# Tuning a minibinder against a DinB family protein

The target is a DinB family protein from an Omnitrophica bacterium, possibly a single domain of it, and the binder is a 91-residue miniprotein.

Target sequence: MIQHIQSLIGHCTWANRLTIESLLACKAAQIEGPRLLAHVLAVEQIWLSRLQNQERAFINWPSITMNECRALAAECAEGWIVFFRGLTEPDLQRGIEFRTKQGELFEMTVAEILMQVITHGAHHRGQIARIVAMEGGKAASTDFILYARSRSTGDPDPTT

Starting binder: SDESEEGLEAFLERVKAFAERFLGRVLARHFLRKIGKLSKKEQRRFARALARQARREAKKRGEKFDPRKLRPSPYFFEAFDKVNRQFFGND

Modelled complex:
């Protein structure tokens, strides 16, 4: 179980990098695309902090540059590496309590939070890809199978 | 709503500490860099705007704003985000 989830989080890291480069290459998409990407990364950091029992402020839509997005993506990727190194199969069912932006108390399992990170990132990257395409740019191709192929064939991975 | 220059400057120092503690490395550096580009007068305007917005957001939720004790509550962070967009957002 952990290895599959870890692979999906590895995909998020890889896909975020490709999306950053796609946005940097598309000047016409330099408002809404970067806003959505910053949101993906900020929300990813919030979930990681909750999983690590770190109190974190809720900045869902940070107003940051693409270079700062690149730095935030690297920070998230490093955090995931550390998180999975200590993760055991029983930990996946551990409940994590947190408060929403509205102050409501919720509990989700570690597994549910990881699934939320994976699906939330994919959702917004789809929106970003559409924006880039609509503005005449080259949308990032971030299907999981492309990630899996890049690992097995030795295709360039910027994180090696 | 009228705070002294010394009061606003002390509040802003607590806001900077809040950012360092609760935003994470990248976002805290981003905020501190933006604040550092402001004049002292502009920094006081930022602090005043943030205190006023935090009071509004707390009131909406039936909470009390304490400018001496900043926590990552929903009301304070909504105010923080709004005032940051006001001062540093662009189109």
């Amino acid at each position: 179980m952990i290895q599959h989830i870890q692979s999906l989080i590895g995909h998020c890291t890889w896909a975020n990098r490709l999306t950053i480069e796609s946005l940097l290459a598309c000047k016409a998409a330099q408002i809404e695309g970067p806003r959505l990407l910053a949101h993906v990364l900020a929300v990813e950091q919030i979930w990681l902090s909750r999983l690590q029992n770190q109190e974190r402020a809720f900045i869902n839509w940070p107003s940051i540059t693409m270079n700062e997005c690149r730095a935030l993506a690297a920070e998230c990727a490093e955090g995931w590496i550390v998180f999975f190194r200590g993760l055991t199969e029983p930990d996946l069912q551990r409940g994590i309590e947190f408060r929403t932006k509205q102050g409501e108390l919720f509990e989700m399992t570690v597994a549910e939070i990881l699934m939320q990170v994976i699906t939330h990132g994919a959702h917004h990257r789809g929106q970003i890809a559409r924006i880039v395409a609509m503005e005449g740019g080259k949308a990032a191709s971030t299907d999981f199978i492309l990630y899996a192929r890049s690992r097995s064939t030795g295709d360039p991975d910027p994180t090696t | 709503s009228d705070e002294s220059e010394e009061g606003l400057e002390a509040f802003l120092e607590r806001v900077k500490a809040f950012a360092e503690r609760f935003l994470g490395r990248v976002l805290a550096r981003h905020f501190l860099r933006k604040i550092g580009k402001l004049s002292k007068k502009e920094q006081r305007r930022f602090a005043r705007a943030l205190a006023r917005q935090a009071r509004r957001e707390a009131k909406k939720r039936g909470e009390k704003f304490d400018p001496r004790k900043l926590r990552p509550s929903p009301y304070f962070f909504e105010a923080f985000d709004k005032v940051n967009r006001q001062f540093f957002g662009n189109d």

The site centers on a long target loop, Glu55 to Thr65, and the following helix, which carries Glu68, Ala71, Leu72 and Glu75. The target's Lys101 and Gly103 lie at one edge. All structures here are predicted, and every binding outcome is computed from them rather than measured.

Each trial mutates the parent sequence, meaning the best binder so far, and is compared with it. The parent stays the same unless a variant improves on it.

## Trial 1: R33Y and R71F

The binder's Arg33, in helix 2, forms a salt bridge with the target's Glu68, and its loop residue Arg71 forms one with the target's Glu55. Together, R33Y and R71F leave a weaker predicted binder. The variant has no reliable placement on the target. Aromatic rings cannot replace charge pairing, but neither mutation can be blamed individually.

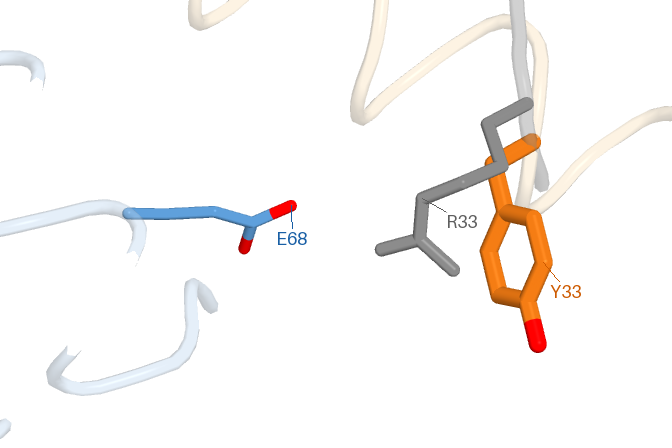
R33Y near the target's Glu68, with the old side chain gray, the new one orange and target residues blue. Each close-up shows one of several predicted models, with close polar atoms joined by dashes; the description keeps to bonds found in a majority of the models.

## Trial 2: L23D

Leu23, in binder helix 1, rests against the target's Ala57 and Ile59 and makes a backbone hydrogen bond to its Arg56. The L23D variant's predicted affinity decreases, and its binding mode is uncertain. A charged carboxylate is probably costly to bury on this nonpolar patch.

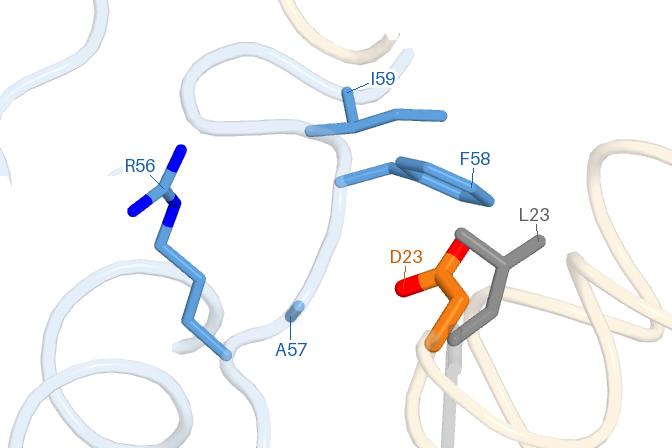
L23D beside target residues Arg56, Ala57, Phe58 and Ile59.

## Trial 3: L23I and V26L

Leu23 again changes, now with Val26 of binder helix 2, which sits against the target's Glu68, Ala71 and Leu72. With L23I and V26L in place, predicted binding is weaker than for the parent sequence. No dependable complex emerges. Both mutations preserve hydrophobicity, so shape probably matters at one or both positions.

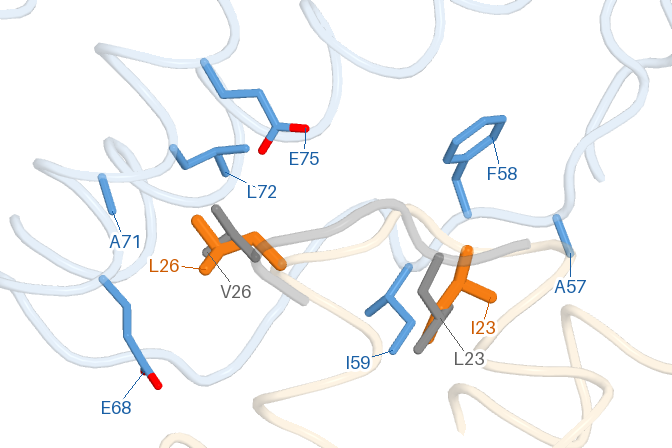
L23I and V26L with the target's Ala57, Ile59, Ala71 and Leu72 among the surrounding residues.

## Trial 4: R33D

This mutation reverses the charge of the binder's Arg33, the partner of the target's Glu68. Carrying R33D, the modelled complex appears about as stable as the parent's. Asp33 lies near Glu68 despite their like charges. The salt bridge seems dispensable, perhaps because water screens it, so its loss alone is unlikely to explain trial 1.

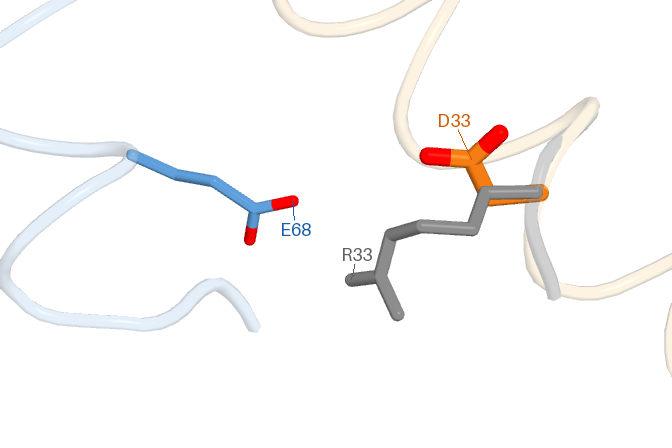
R33D next to the target's Glu68.

## Trial 5: R71Y and D81N

The binder's Arg71 pairs with the target's Glu55, while Asp81, in binder helix 4, only grazes the target's Ile59. The predicted change in binding for R71Y with D81N is negligible.

Tyr71 finds no lasting partner, but Asn81 lies against the target's Phe58 and hydrogen-bonds to its backbone. The binder's Phe77 loses contact with Phe58, and its Glu78 loses a salt bridge to the target's Lys101. Gains may offset losses, or these contacts may matter little.

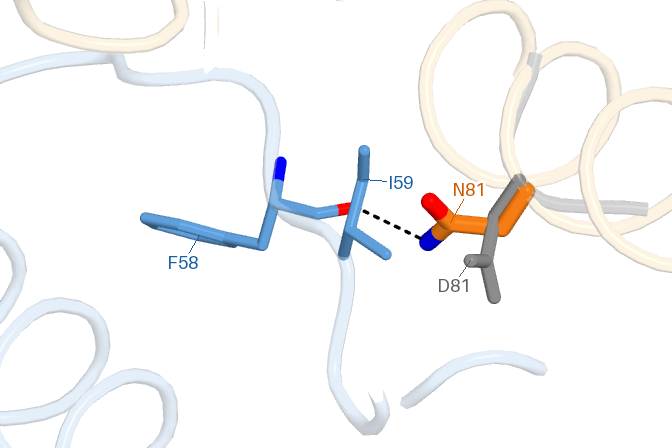
D81N near the target's Phe58 and Ile59, with the old binder superimposed on the new pose.

## Trial 6: F80Y

Phe80, in binder helix 4, leans on the target's Ile59. F80Y leaves a binder predicted to be about equally good. Tyr80 keeps that contact, suggesting room for a hydroxyl. The salt bridge from the binder's Glu78 to the target's Lys101 disappears again without evident cost.

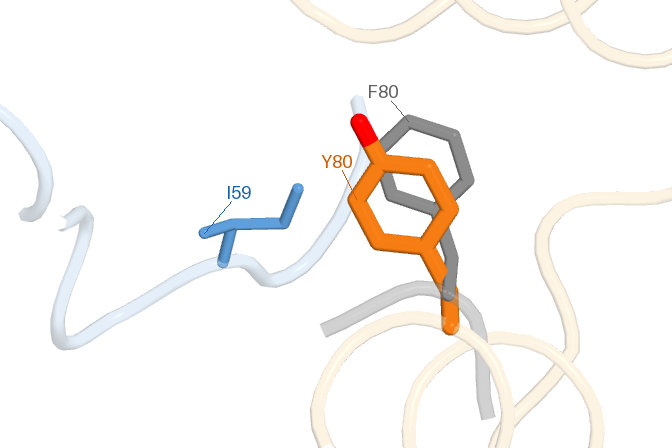
F80Y against the target's Ile59.

## Trial 7: L27K

Leu27, in binder helix 2, nestles against the target's Pro62 and Ile64. The L27K variant's predicted affinity falls, and its position on the target is unresolved. Lysine probably brings a charge into a hydrophobic spot where it cannot stay well hydrated.

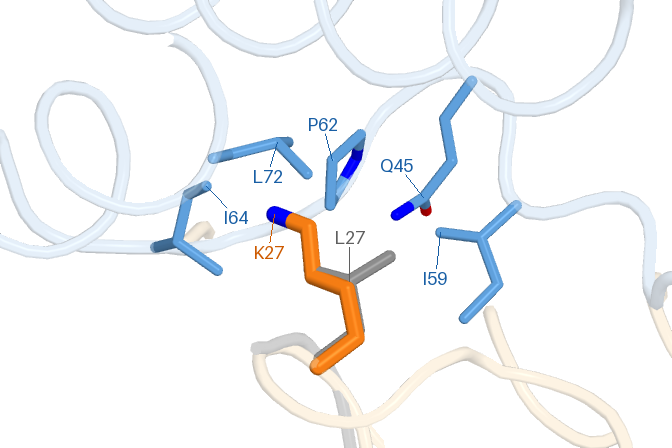
L27K near the target's Ile59, Pro62, Ile64 and Leu72, with the variant superimposed on the parent's pose.

## Trial 8: D91E

Asp91, the binder's C-terminal residue, has no persistent contact with the target. With D91E in place, predicted binding is about the same as for the parent sequence. Glu91 also stays unengaged, as suits a minor change in a tail. The binder's Phe22 gains contact with the target's Ala57, to no apparent benefit.

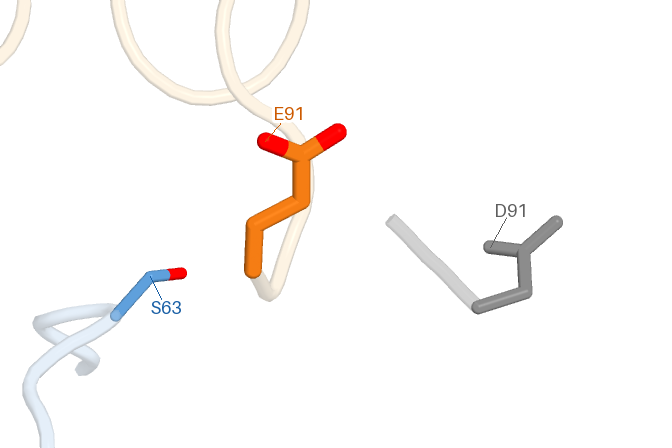
D91E and the target's Ser63, with the old binder superimposed on the new pose.

## Trial 9: R21K

Arg21, in binder helix 1, does not consistently touch the target. Carrying R21K, the predicted complex appears as stable as the parent's. Lys21 keeps the charge and remains clear of the interface, which likely explains the tolerance, although the neighboring Phe22 now touches the target's Arg56.

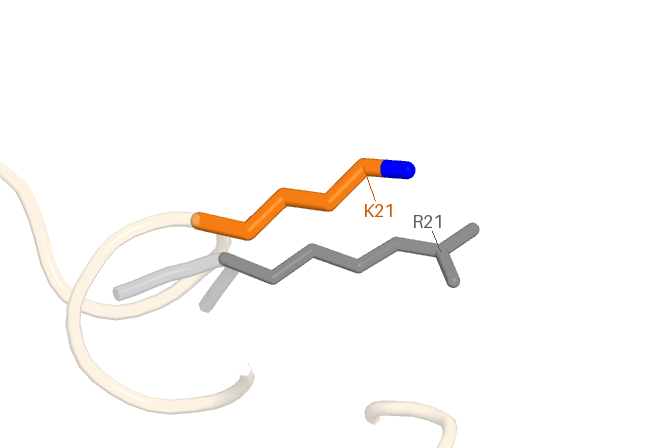
R21K, with no target residue close enough to draw.

## Trial 10: N84Y

Asn84, in binder helix 4, has no regular partner on the target. For N84Y, the predicted change in binding is an increase, and this variant becomes the parent sequence.

Tyr84 rests against the target's Trp61 and hydrogen-bonds to its Ser63. The binder shifts, bringing its His30 and Phe31 onto Trp61 and its Leu27 onto the target's Ile59. In exchange, binder residues His30, Phe77 and Phe80 lose contacts with the Ser63 backbone, Phe58 and Ile59 of the target, respectively. Tyrosine probably helps by reaching across a gap that asparagine cannot, offering both a ring and a polar tip.

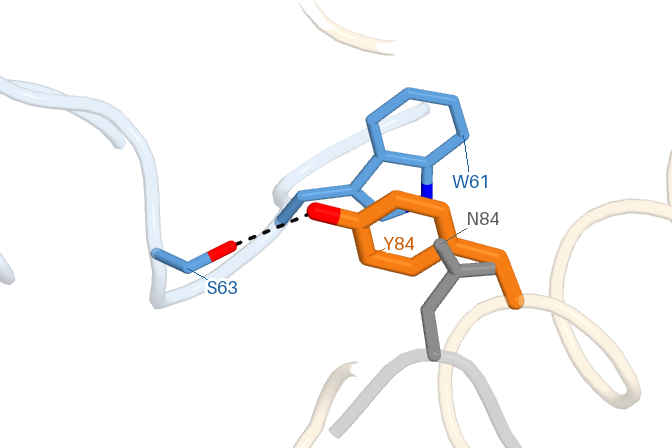
N84Y beside the target's Trp61 and Ser63.

## Trial 11: V26R

The binder's Val26 still sits against Glu68, Ala71 and Leu72 on the target helix. V26R leaves a much weaker predicted binder, with no trustworthy bound arrangement. Nearby target glutamates might seem to invite arginine, but the space over Ala71 is probably too tight for it.

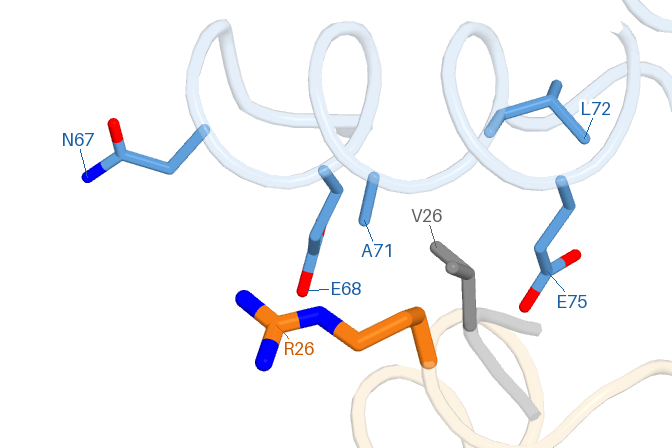
V26R facing the target's Asn67, Glu68, Ala71, Leu72 and Glu75.

## Trial 12: Y84F

This mutation removes only the hydroxyl from the binder's Tyr84, which contacts the target's Trp61 and Ser63. The Y84F variant's predicted affinity decreases.

Phe84 holds no stable contact, and the binder shifts. Its His30 and Phe31 leave Trp61, while its Leu27 moves from the target's Ile59 back to Pro62. The hydroxyl's bond to Ser63 likely holds the ring in place.

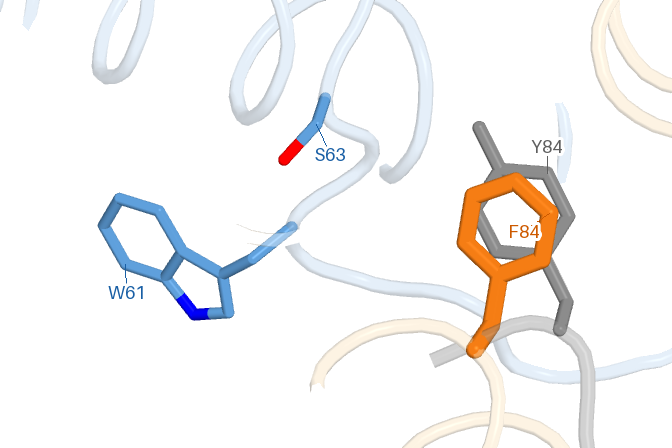
Y84F near the target's Trp61 and Ser63.

## Trial 13: G24Q

Gly24, in the turn between binder helices 1 and 2, just brushes the target's Arg56 and Glu75. With G24Q in place, predicted binding is far weaker than for the parent sequence. No convincing complex forms in the model. The turn may need backbone angles that favor glycine, or there may be no room for a side chain.

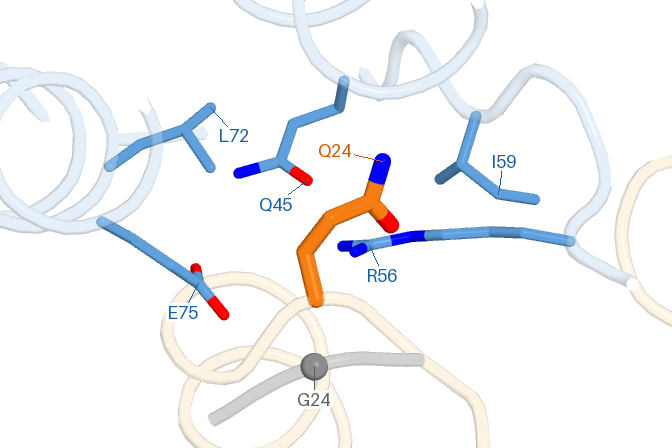
G24Q near the target's Arg56, Leu72 and Glu75, with the variant superimposed on the parent's pose.

## Trial 14: L23Q and K34E

In the parent sequence, Leu23 contacts the target's Ile59, and Lys34, in helix 2, skims the target's Ser63. Carrying L23Q and K34E, the modelled complex appears less stable than the parent's.

Gln23 lies against the target's Ala57 and Ile59, and Glu34 makes no lasting contact. The binder shifts and picks up some contacts, but its His30 loses both its packing against the target's Trp61 and its hydrogen bond to Glu68. A polar residue on a nonpolar patch is a plausible cause, though the charge reversal could contribute.

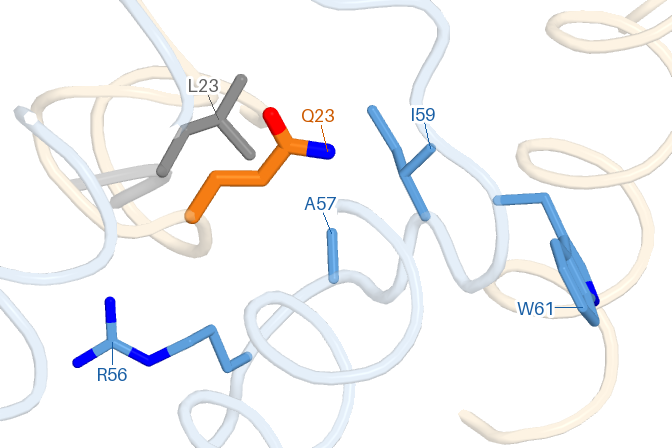
L23Q among the target's Arg56, Ala57, Ile59 and Trp61.

## Trial 15: V26Y and Y84M

The binder's Val26 fits against the target helix around Ala71, and its Tyr84 engages the target's Trp61 and Ser63. The predicted change for V26Y with Y84M is a large loss of binding. The variant cannot be placed with confidence. Tyrosine may crowd the helix, and methionine lacks the hydroxyl, but their effects cannot be separated here.

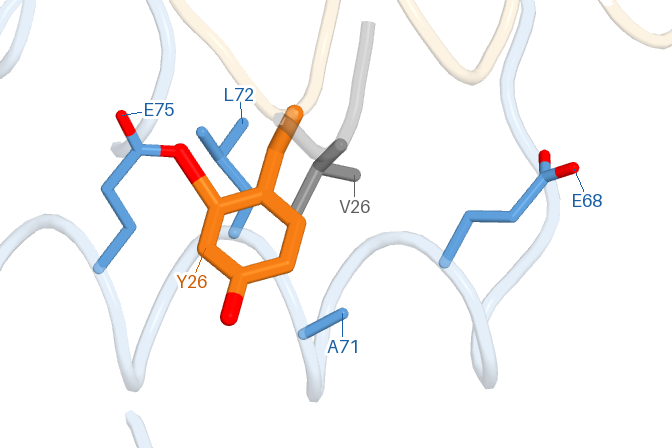
V26Y facing the target's Glu68, Ala71, Leu72 and Glu75.

## Trial 16: F77D

Phe77, in binder helix 4, lies against the target's Arg56 and Ala57. F77D leaves a much stronger predicted binder, which becomes the parent sequence.

Asp77 still touches Ala57 and now hydrogen-bonds to the backbone of the target's Phe58. Binder residues Phe18 and Phe22 gain contact with the target's Ala57 and Glu55, respectively. The binder's Leu27 moves from the target's Ile59 to Trp61, while its Phe31 and Asp81 release Trp61. A short carboxylate can accept a hydrogen bond from a loop's exposed backbone NH, which a phenyl ring cannot do well, and removing the ring may also let helix 1 settle closer.

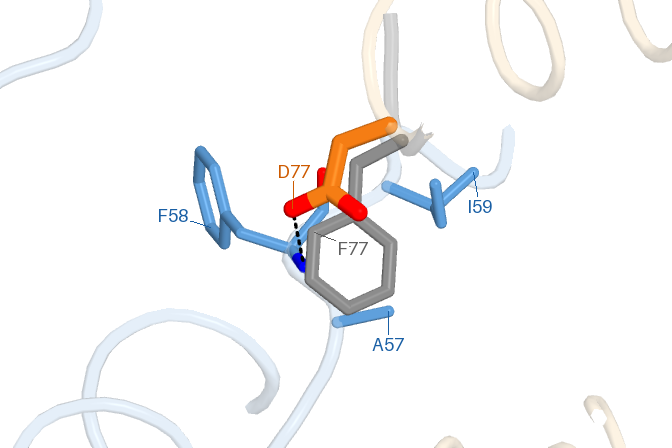
F77D beside the target's Ala57, Phe58 and Ile59, with the old binder superimposed on the new pose.

## Trial 17: K40P and R85Q

Lys40, in binder helix 3, has no sustained target contact, and Arg85, in helix 4, only lightly touches the target's Pro62. With K40P and R85Q, the variant's predicted affinity increases, and both mutations enter the parent sequence.

Gln85 hydrogen-bonds to the backbone of the target's Trp61, while Pro40 stays off the interface. The binder's Phe22 and Leu23 gain packing around the target's Ala57 and Ile59, as its Leu23, Leu27 and His30 leave Trp61. The new backbone bond may help, but so might proline stiffening the start of helix 3, and neither mutation is tested alone.

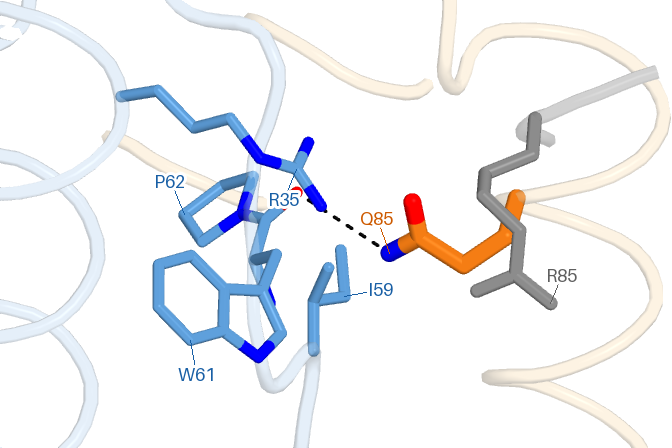
R85Q near the target's Arg35, Ile59, Trp61 and Pro62.

## Trial 18: D66N

Asp66, in a binder loop, has no enduring contact with the target. With D66N in place, predicted binding is about the same as for the parent sequence. Asn66 has no partner either, so the charge here probably matters little.

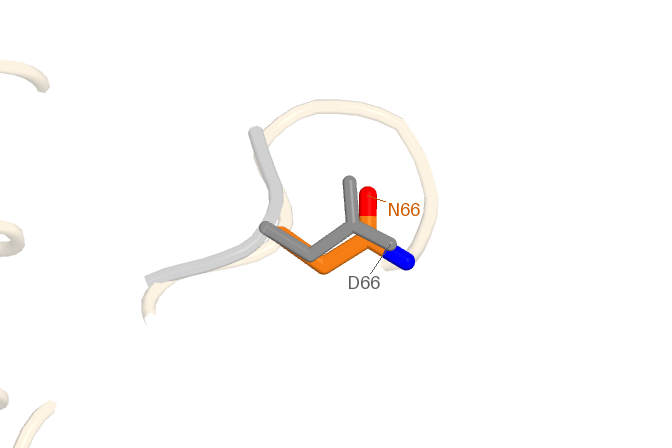
D66N, with no target residue within drawing range.

## The best design

The best design comes from trial 17 and carries K40P, F77D, N84Y and R85Q. It is predicted to bind far better than the starting binder, with a confidently modelled interface.

Final binder: SDESEEGLEAFLERVKAFAERFLGRVLARHFLRKIGKLSPKEQRRFARALARQARREAKKRGEKFDPRKLRPSPYFDEAFDKVYQQFFGND

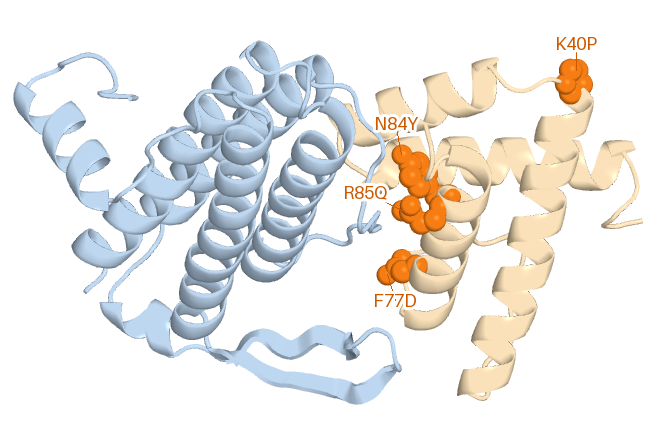
The whole final complex, with the target pale blue, the binder pale orange and side chains that differ from the start as orange spheres.

## What this target wants

The predictions favor a close-fitting, largely nonpolar center. The binder's Phe22 and Leu23 cover the target's Ala57, with Leu23 also reaching Ile59. Its Val26 meets the target's Ala71 and Leu72, and its Leu27 meets Pro62 and Leu72. Keep Gly24 in the turn, and avoid charges at binder positions 23 and 27. Every variant with a larger residue at 26 fares worse, though only arginine is tried alone.

Along binder helix 4, the predictions favor side chains that hydrogen-bond to the target loop's backbone. Aspartate at 77 gives the largest predicted gain, although its bond to the target's Phe58 is not evident in the final model. Position 84 favors tyrosine, whose hydroxyl reaches the target's Ser63 backbone, over phenylalanine. Glutamine at 85 reaches the target's Trp61 backbone, but shares its credit with Pro40.

Salt bridges from binder positions 33, 71 and 78 seem individually expendable, though aromatics at 33 and 71 together fare worse. Conservative changes at 21, 66, 80 and 91 make little difference. Above all, the predictions favor preserving the snug center while giving the target loop's backbone well-placed polar partners.